Student: The target is a curlin associated repeat-containing protein from Flavobacteriaceae, possibly a single domain of it: MSNRKITTMKALVLQAAILFFCAQVSFAQTYGDDKDSDVDNAQKIDNVQGLFSLIGINNQANSRNSTLQGNSVFIRQIGSLNKVAISVDTQASEIKLTQNGSFNQTNLDYTANTAYADLVQNGNYNSIVDYVNDSQADVSLELVQDGDNITFERFGVNNLTKSLKFKQTEASPTIIVRSYN

The starting design is a 71-residue minibinder: SNYIFLGFFEDIDSILAILNNPDPEVRRKAIIEILKQLIKNAKKAIKEGKGDIEELKKELKKYEKGLKALQ

Computed backbone of the complex, before any changes:
Amino acid sequence: MSNRKITTMKALVLQAAILFFCAQVSFAQTYGDDKDSDVDNAQKIDNVQGLFSLIGINNQANSRNSTLQGNSVFIRQIGSLNKVAISVDTQASEIKLTQNGSFNQTNLDYTANTAYADLVQNGNYNSIVDYVNDSQADVSLELVQDGDNITFERFGVNNLTKSLKFKQTEASPTIIVRSYN
Amino acid sequence: SNYIFLGFFEDIDSILAILNNPDPEVRRKAIIEILKQLIKNAKKAIKEGKGDIEELKKELKKYEKGLKALQ
């Protein structure tokens, strides 16, 4: 059974006045390549970039954004009671979503220059919320959720968080990224 | 002006505020707690046979190496 739902979500921009500083630190240390698997610079792992490397979040710029033309949405729902809401206000976008299971939810609200999303929810009760309000940003999210009760939320973007690629399992059931400018 | 919140709904914590702390030792301790939770979750998922066991073992090994390096 496949239940296709495309709902245009009206964007209410809620500006959180909470100011949080990860006062880093665009120094790119490439711990994401795990072939040697040793973390040699333990004293440098005290910031967001180091944390991303340790937990397997790739935040390098996504080359797909520069090749986008037009706006396209592809949604494949396999199973029951999966929900989708997508709202896009960009110069170009490509959004691919596969929901394979039941009671999965994806809500995307992109106001950006370009947006690329390649999302896969494998299991039940998984949630993706991605809210971006930065018309100058090229944003991307490549995410596979493999398990049950897995949540990802991104609220806003900055240079550290605008391009994210990673996999969630039940080892990493909740990841919430909030970025303020 | 950049921050990241990582949390687990059942054991939500204030790690987000700690990563904004100007003291690098406070930030390091927060990352240690995140890694400890990820290790705990990975071990539980492996024991229960949930998900891709080989991938979970790979993640567990990565988290354990990171934790050792930070301690």

Where do they meet?

Tutor: The binder's N-terminal strand pairs with the target's C-terminal strand around I176. Its helices cover a hydrophobic target helix bearing L51, L54 and I55, and reach the target loops around D46 and T169. All structures and outcomes here are computed, not measured, with each effect coming from a comparison of predicted interfaces. Every trial is judged against the template, the best design so far.

Student: The first trial is N20F+N41Y. Binder N20 hydrogen-bonds to the backbone of target F21 and C22, and binder N41 to that of A171. What happens?

Tutor: The pair is predicted to impair binding. No reliable complex emerges, so I can only infer that replacing these hydrogen-bonding amides with bulky rings is costly at one or both positions.

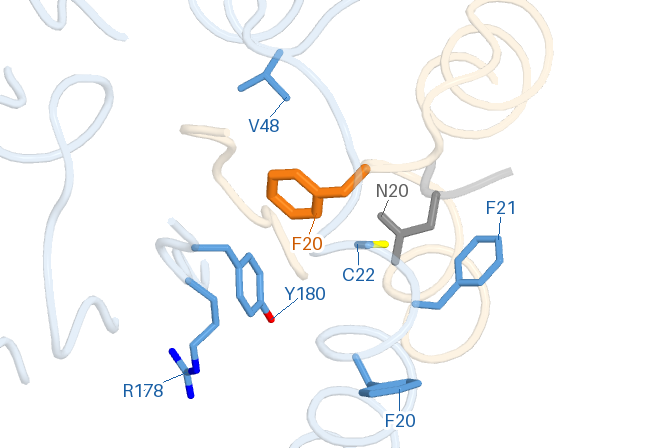
Binder substitution N20F near target F20, F21 and C22, with the old side chain gray, the new one orange and target residues blue. Dashes in these pictures mark polar contacts in a single prediction; the description keeps to bonds found in a majority of the models.

Student: What about Y3I+E59Q? Binder Y3 lies against target F20 to C22, R178 and S179, while E59 hydrogen-bonds to target T169.

Tutor: This is predicted to bind far better and becomes the template. The binder repositions, with I3 pairing backbone to backbone with target R178 and touching Y180. Q59 keeps the T169 bond and adds one to the backbone of target K167. Isoleucine suits strands, and glutamine can donate a hydrogen bond where glutamate cannot, so either may contribute.

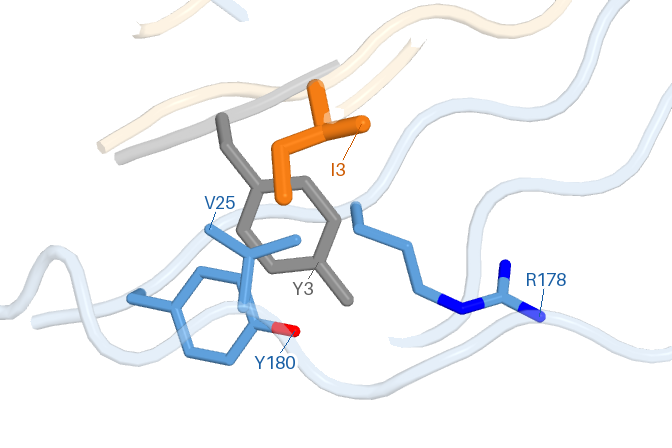
Y3I near target V25, R178 and Y180, with the old binder superimposed on the new pose.

Student: And G7K alone? Binder G7 shares a backbone hydrogen bond with target T174.

Tutor: It is computed to be favorable and is carried forward. The binder moves again, and K7 finds no consistent partner, so the contacts don't explain the gain. Perhaps replacing flexible glycine steadies the strand.

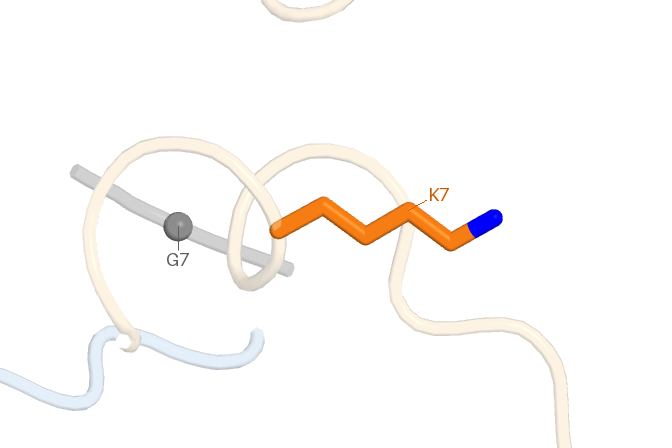
G7K, with the old binder superimposed on the new pose and no target residue close enough to draw.

Student: Next is I4V+F5H+I18V. In this template, none of those binder residues touches the target consistently.

Tutor: The trio outperforms the template in silico and replaces it. V4 nestles against target V48, L160 and T161. H5 pairs with the backbone of R178 and leans on Y180, while V18 stays uninvolved. Position 3 was the earlier partner of R178, so the strand appears to slide by two residues, perhaps into a better fit. No single substitution can be credited.

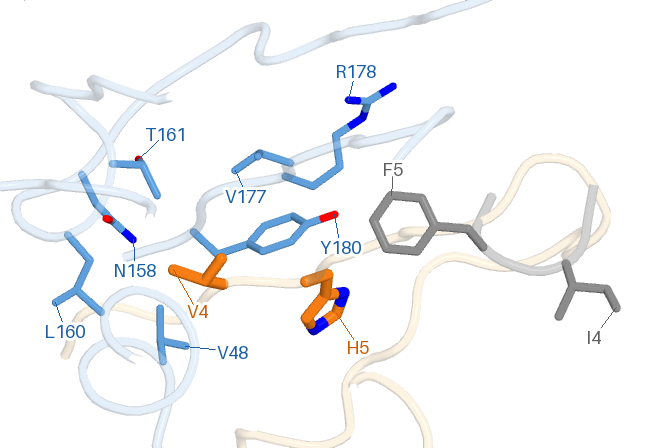
I4V+F5H near target V48, L160, T161, R178 and Y180, with the old binder superimposed on the new pose.

Student: How does K7Y+A42L fare? Binder K7 now pairs with target I176 and rests against it, and A42 only grazes target A171.

Tutor: It is predicted to bind much worse. Y7 keeps the pairing and reaches target R178, and L42 meets A171. However, the binder moves, separating its I31 from target L51 and its L38 from I55. The added bulk may displace it from these hydrophobic contacts.

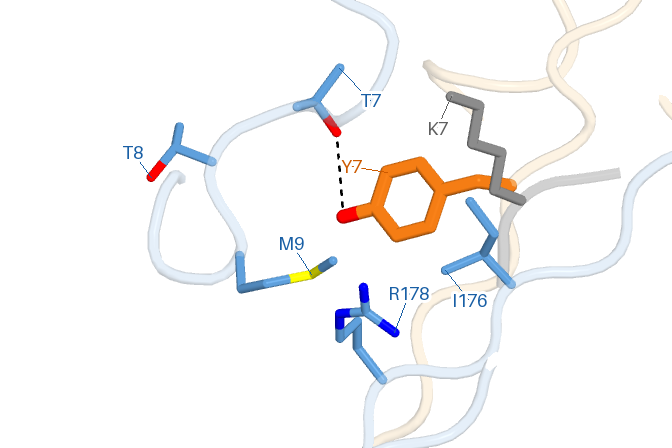
K7Y near target I176 and R178, with the old binder superimposed on the new pose.

Student: Then L19V+A45S+L70H. Binder L19 contacts target V48 and L51, A45 brushes E170, and L70 sits against L54.

Tutor: The set is computed to be unfavorable. V19 and S45 keep the same partners, but H70 lies against target K44 instead. As the binder resettles, its I34 also loses target L51. Reduced hydrophobic coverage is a plausible cause.

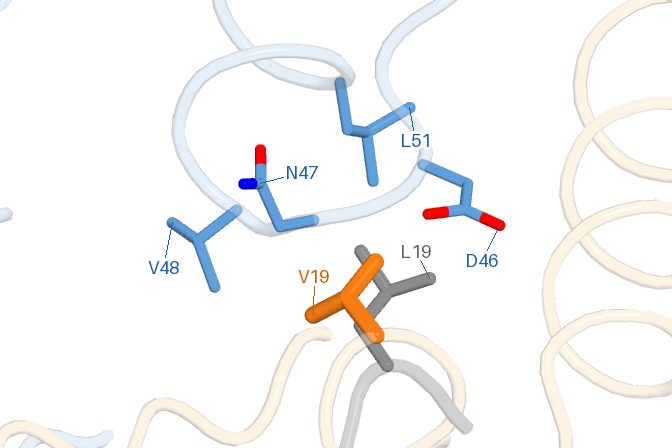
L19V near target V48 and L51, with the old binder superimposed on the new pose.

Student: What does L38H do? Binder L38 lies against target I55 and S172.

Tutor: On its own, it is predicted to impair binding severely. H38 keeps both neighbors and even hydrogen-bonds to the backbone of target A171. Yet the binder shifts, and its N2 and V4 lose contacts with target N158, N159 and V48. A polar ring probably fits poorly beside I55, and an extra hydrogen bond does not compensate.

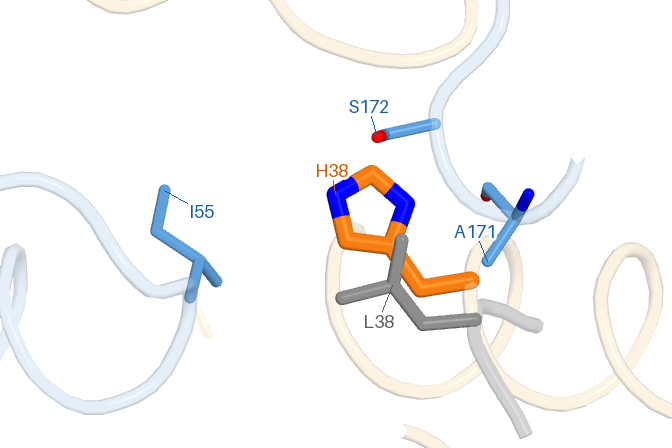
L38H beside target I55, A171 and S172.

Student: And F8N+L19A? Binder F8 touches target L51, I55 and I175, and L19 touches V48 and L51.

Tutor: That underperforms badly in silico. N8 has no lasting contact, A19 hardly reaches target V48, and the displaced binder loses hydrogen bonds to N158 and N159. Both substitutions remove large nonpolar side chains from the same hydrophobic patch, which likely explains the loss.

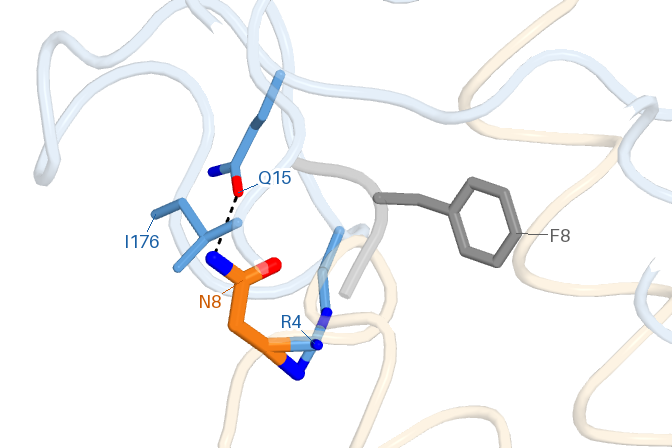
F8N with target R4, Q15 and I176, and the old binder superimposed on the new pose.

Student: What about L6V+L19I? Binder L6 contacts target F52 and V177, while L19 again starts on V48 and L51.

Tutor: This is predicted to bind worse. V6 retains only F52, and I19 only V48. Both remain hydrophobic, but side chains that branch next to the backbone may lack leucine's reach.

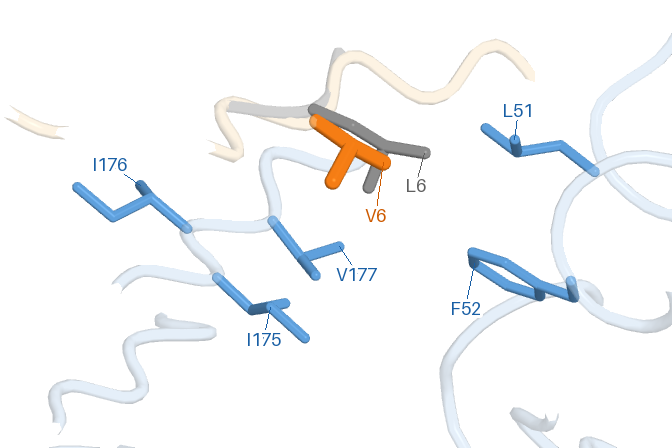
L6V near target L51, F52 and V177.

Student: Now F8E+I31E. Binder F8 sits on target L51, I55 and I175, and I31 on D46 and L51.

Tutor: The pair is computed to be strongly unfavorable. The binder shifts, E8 has no regular partner, and E31 ends up by target L54. Charges are costly to bury against a hydrophobic helix, and target D46 could also repel E31.

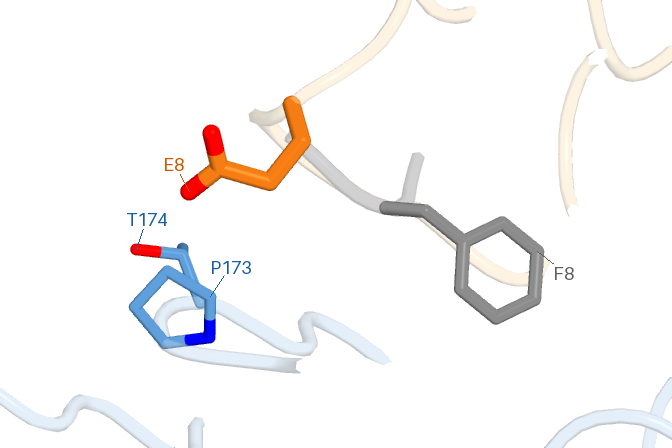
F8E near target P173 and T174, with the old binder superimposed on the new pose.

Student: And F8M+L70I? Binder F8 has those same partners, and L70 touches target L54.

Tutor: Together they are predicted to improve binding, and both enter the template. M8 contacts target I55, I70 moves to I45, and binder L35 takes over L54. Unlike asparagine or glutamate, methionine keeps position 8 nonpolar, which may matter more than having a ring. Neither substitution is tested alone, though.

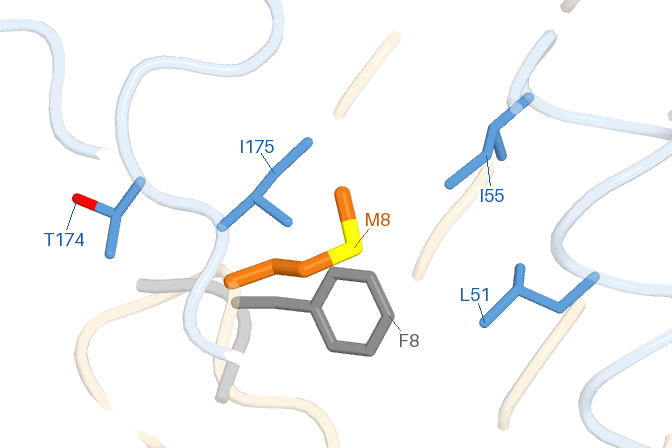
F8M near target L51, I55 and I175.

Student: Next comes S1D+R27H+A69K. Binder S1 skims target Y180 and N181, and A69 has no regular partner. R27 forms a salt bridge with target D46 and hydrogen-bonds to its backbone.

Tutor: It underperforms in silico. D1 remains peripheral, K69 just brushes target D38 and I45, and H27 scarcely reaches D46. Histidine is shorter than arginine and mostly neutral, so the lost salt bridge is a likely contributor.

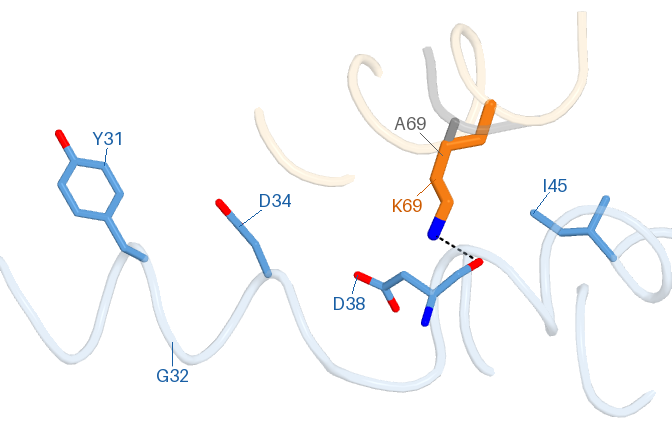
A69K near target D34, D38 and I45.

Student: What of I3V+L35Q? Binder I3 now makes backbone hydrogen bonds to target N158 and Y180 and rests on Y180. L35 covers target L54.

Tutor: The prediction is that it binds worse. V3 and Q35 keep those contacts, but the binder moves, parting its I31 from target L51, its L38 from I55 and its Q59 from the K167 backbone. A polar amide may be a poorer cover for L54, although V3 could contribute too.

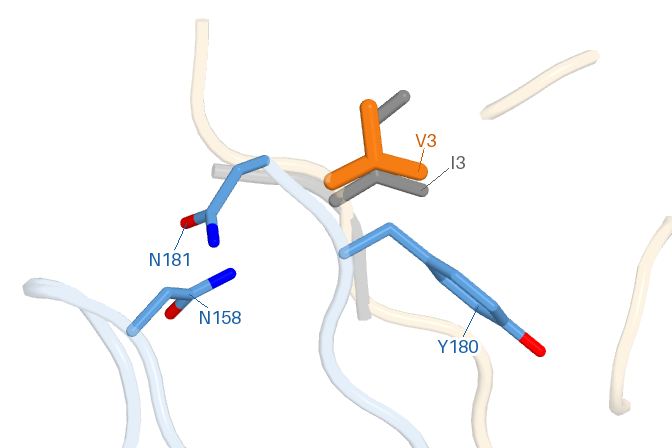
I3V beside target N158, Y180 and N181.

Student: And F9A+Q59N? Binder F9 only grazes target A171, whereas Q59 hydrogen-bonds to T169 and the backbone of K167.

Tutor: This is computed to be highly unfavorable, and the complex cannot be placed with confidence. Asparagine may be too short to bridge those partners, or F9 may support the binder's own fold.

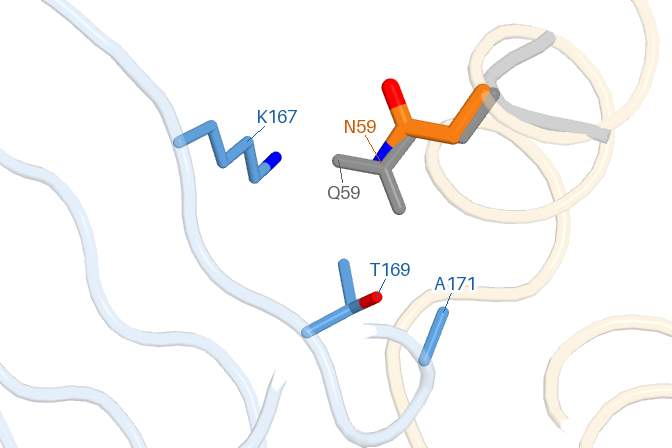
Q59N near target K167, T169 and A171, with the variant superimposed on the template's pose.

Student: How about L6V+L19I+D52E? Binder L6 contacts target F52 and V177, L19 now only skims V48 and L51, and D52 sits near the like-charged D146.

Tutor: It is predicted to bind far worse. V6 switches to target L51, I19 disengages, and E52 presses against D146. Binder R27 and I31 also lose contacts with target D46. Charge repulsion may add to the cost of the other two substitutions, but their earlier trial used a different template, so D52E is not isolated.

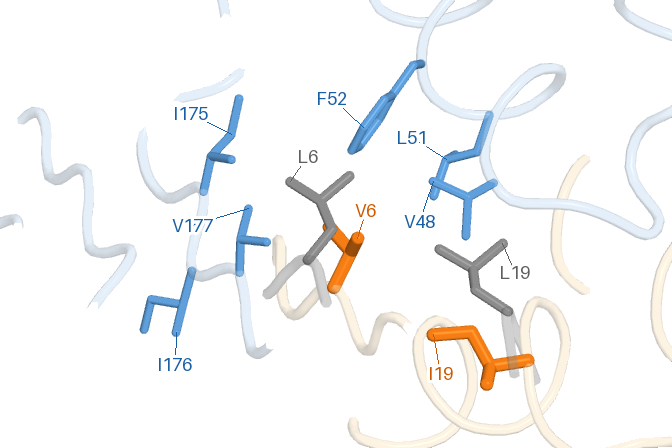
L6V+L19I near target V48, L51, F52 and V177.

Student: Then I3M+Q59S. Binder I3 holds target N158 and Y180, and Q59 bridges K167 and T169.

Tutor: The pair underperforms by a wide margin in silico. M3 preserves the strand contacts, but S59 loses both hydrogen bonds, and binder K62 lets go of target S53 and G56. Along with the asparagine variant, this suggests that position 59 needs glutamine's length, though both trials include another substitution.

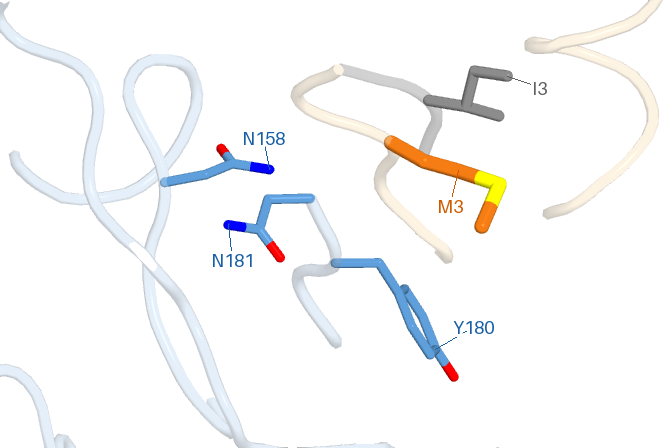
I3M beside target N158, Y180 and N181.

Student: Which design is best overall?

Tutor: The template carrying Y3I+I4V+F5H+G7K+F8M+I18V+E59Q+L70I has a confidently modelled interface and is predicted to bind far better than the start: SNIVHLKMFEDIDSILAVLNNPDPEVRRKAIIEILKQLIKNAKKAIKEGKGDIEELKKQLKKYEKGLKAIQ

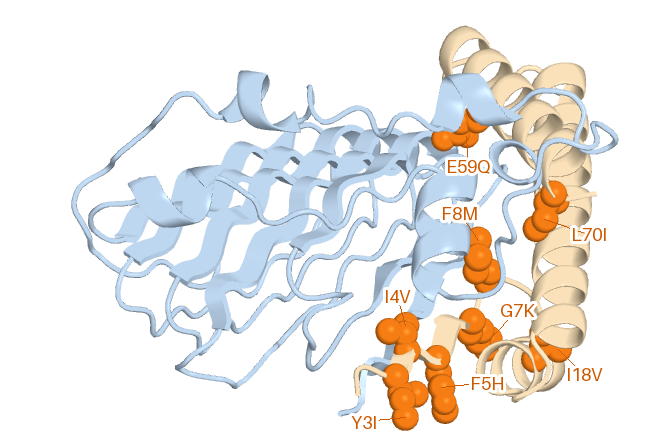
The final complex, with the target pale blue, the binder pale orange and side chains that differ from the start as orange spheres.

Student: So what does this target want from a binder?

Tutor: The predictions favor a strand whose positions 3, 5 and 7 pair with target Y180, R178 and I176, with V4 and L6 facing target V48, F52 and V177. They favor nonpolar side chains at binder positions 8, 31, 34, 35, 38 and 70, covering target I45, L51, L54 and I55. Around this patch, the favored polar contacts are binder R27 with target D46, N41 with the A171 backbone, and Q59 with K167 and T169.

They disfavor polar or charged groups on the hydrophobic patch, most clearly histidine at binder position 38. Shortening binder residues 6, 19, 27 or 59, adding bulk at 7 and 42, or extending an acid toward target D146 also looks best avoided, though that evidence comes from combined substitutions.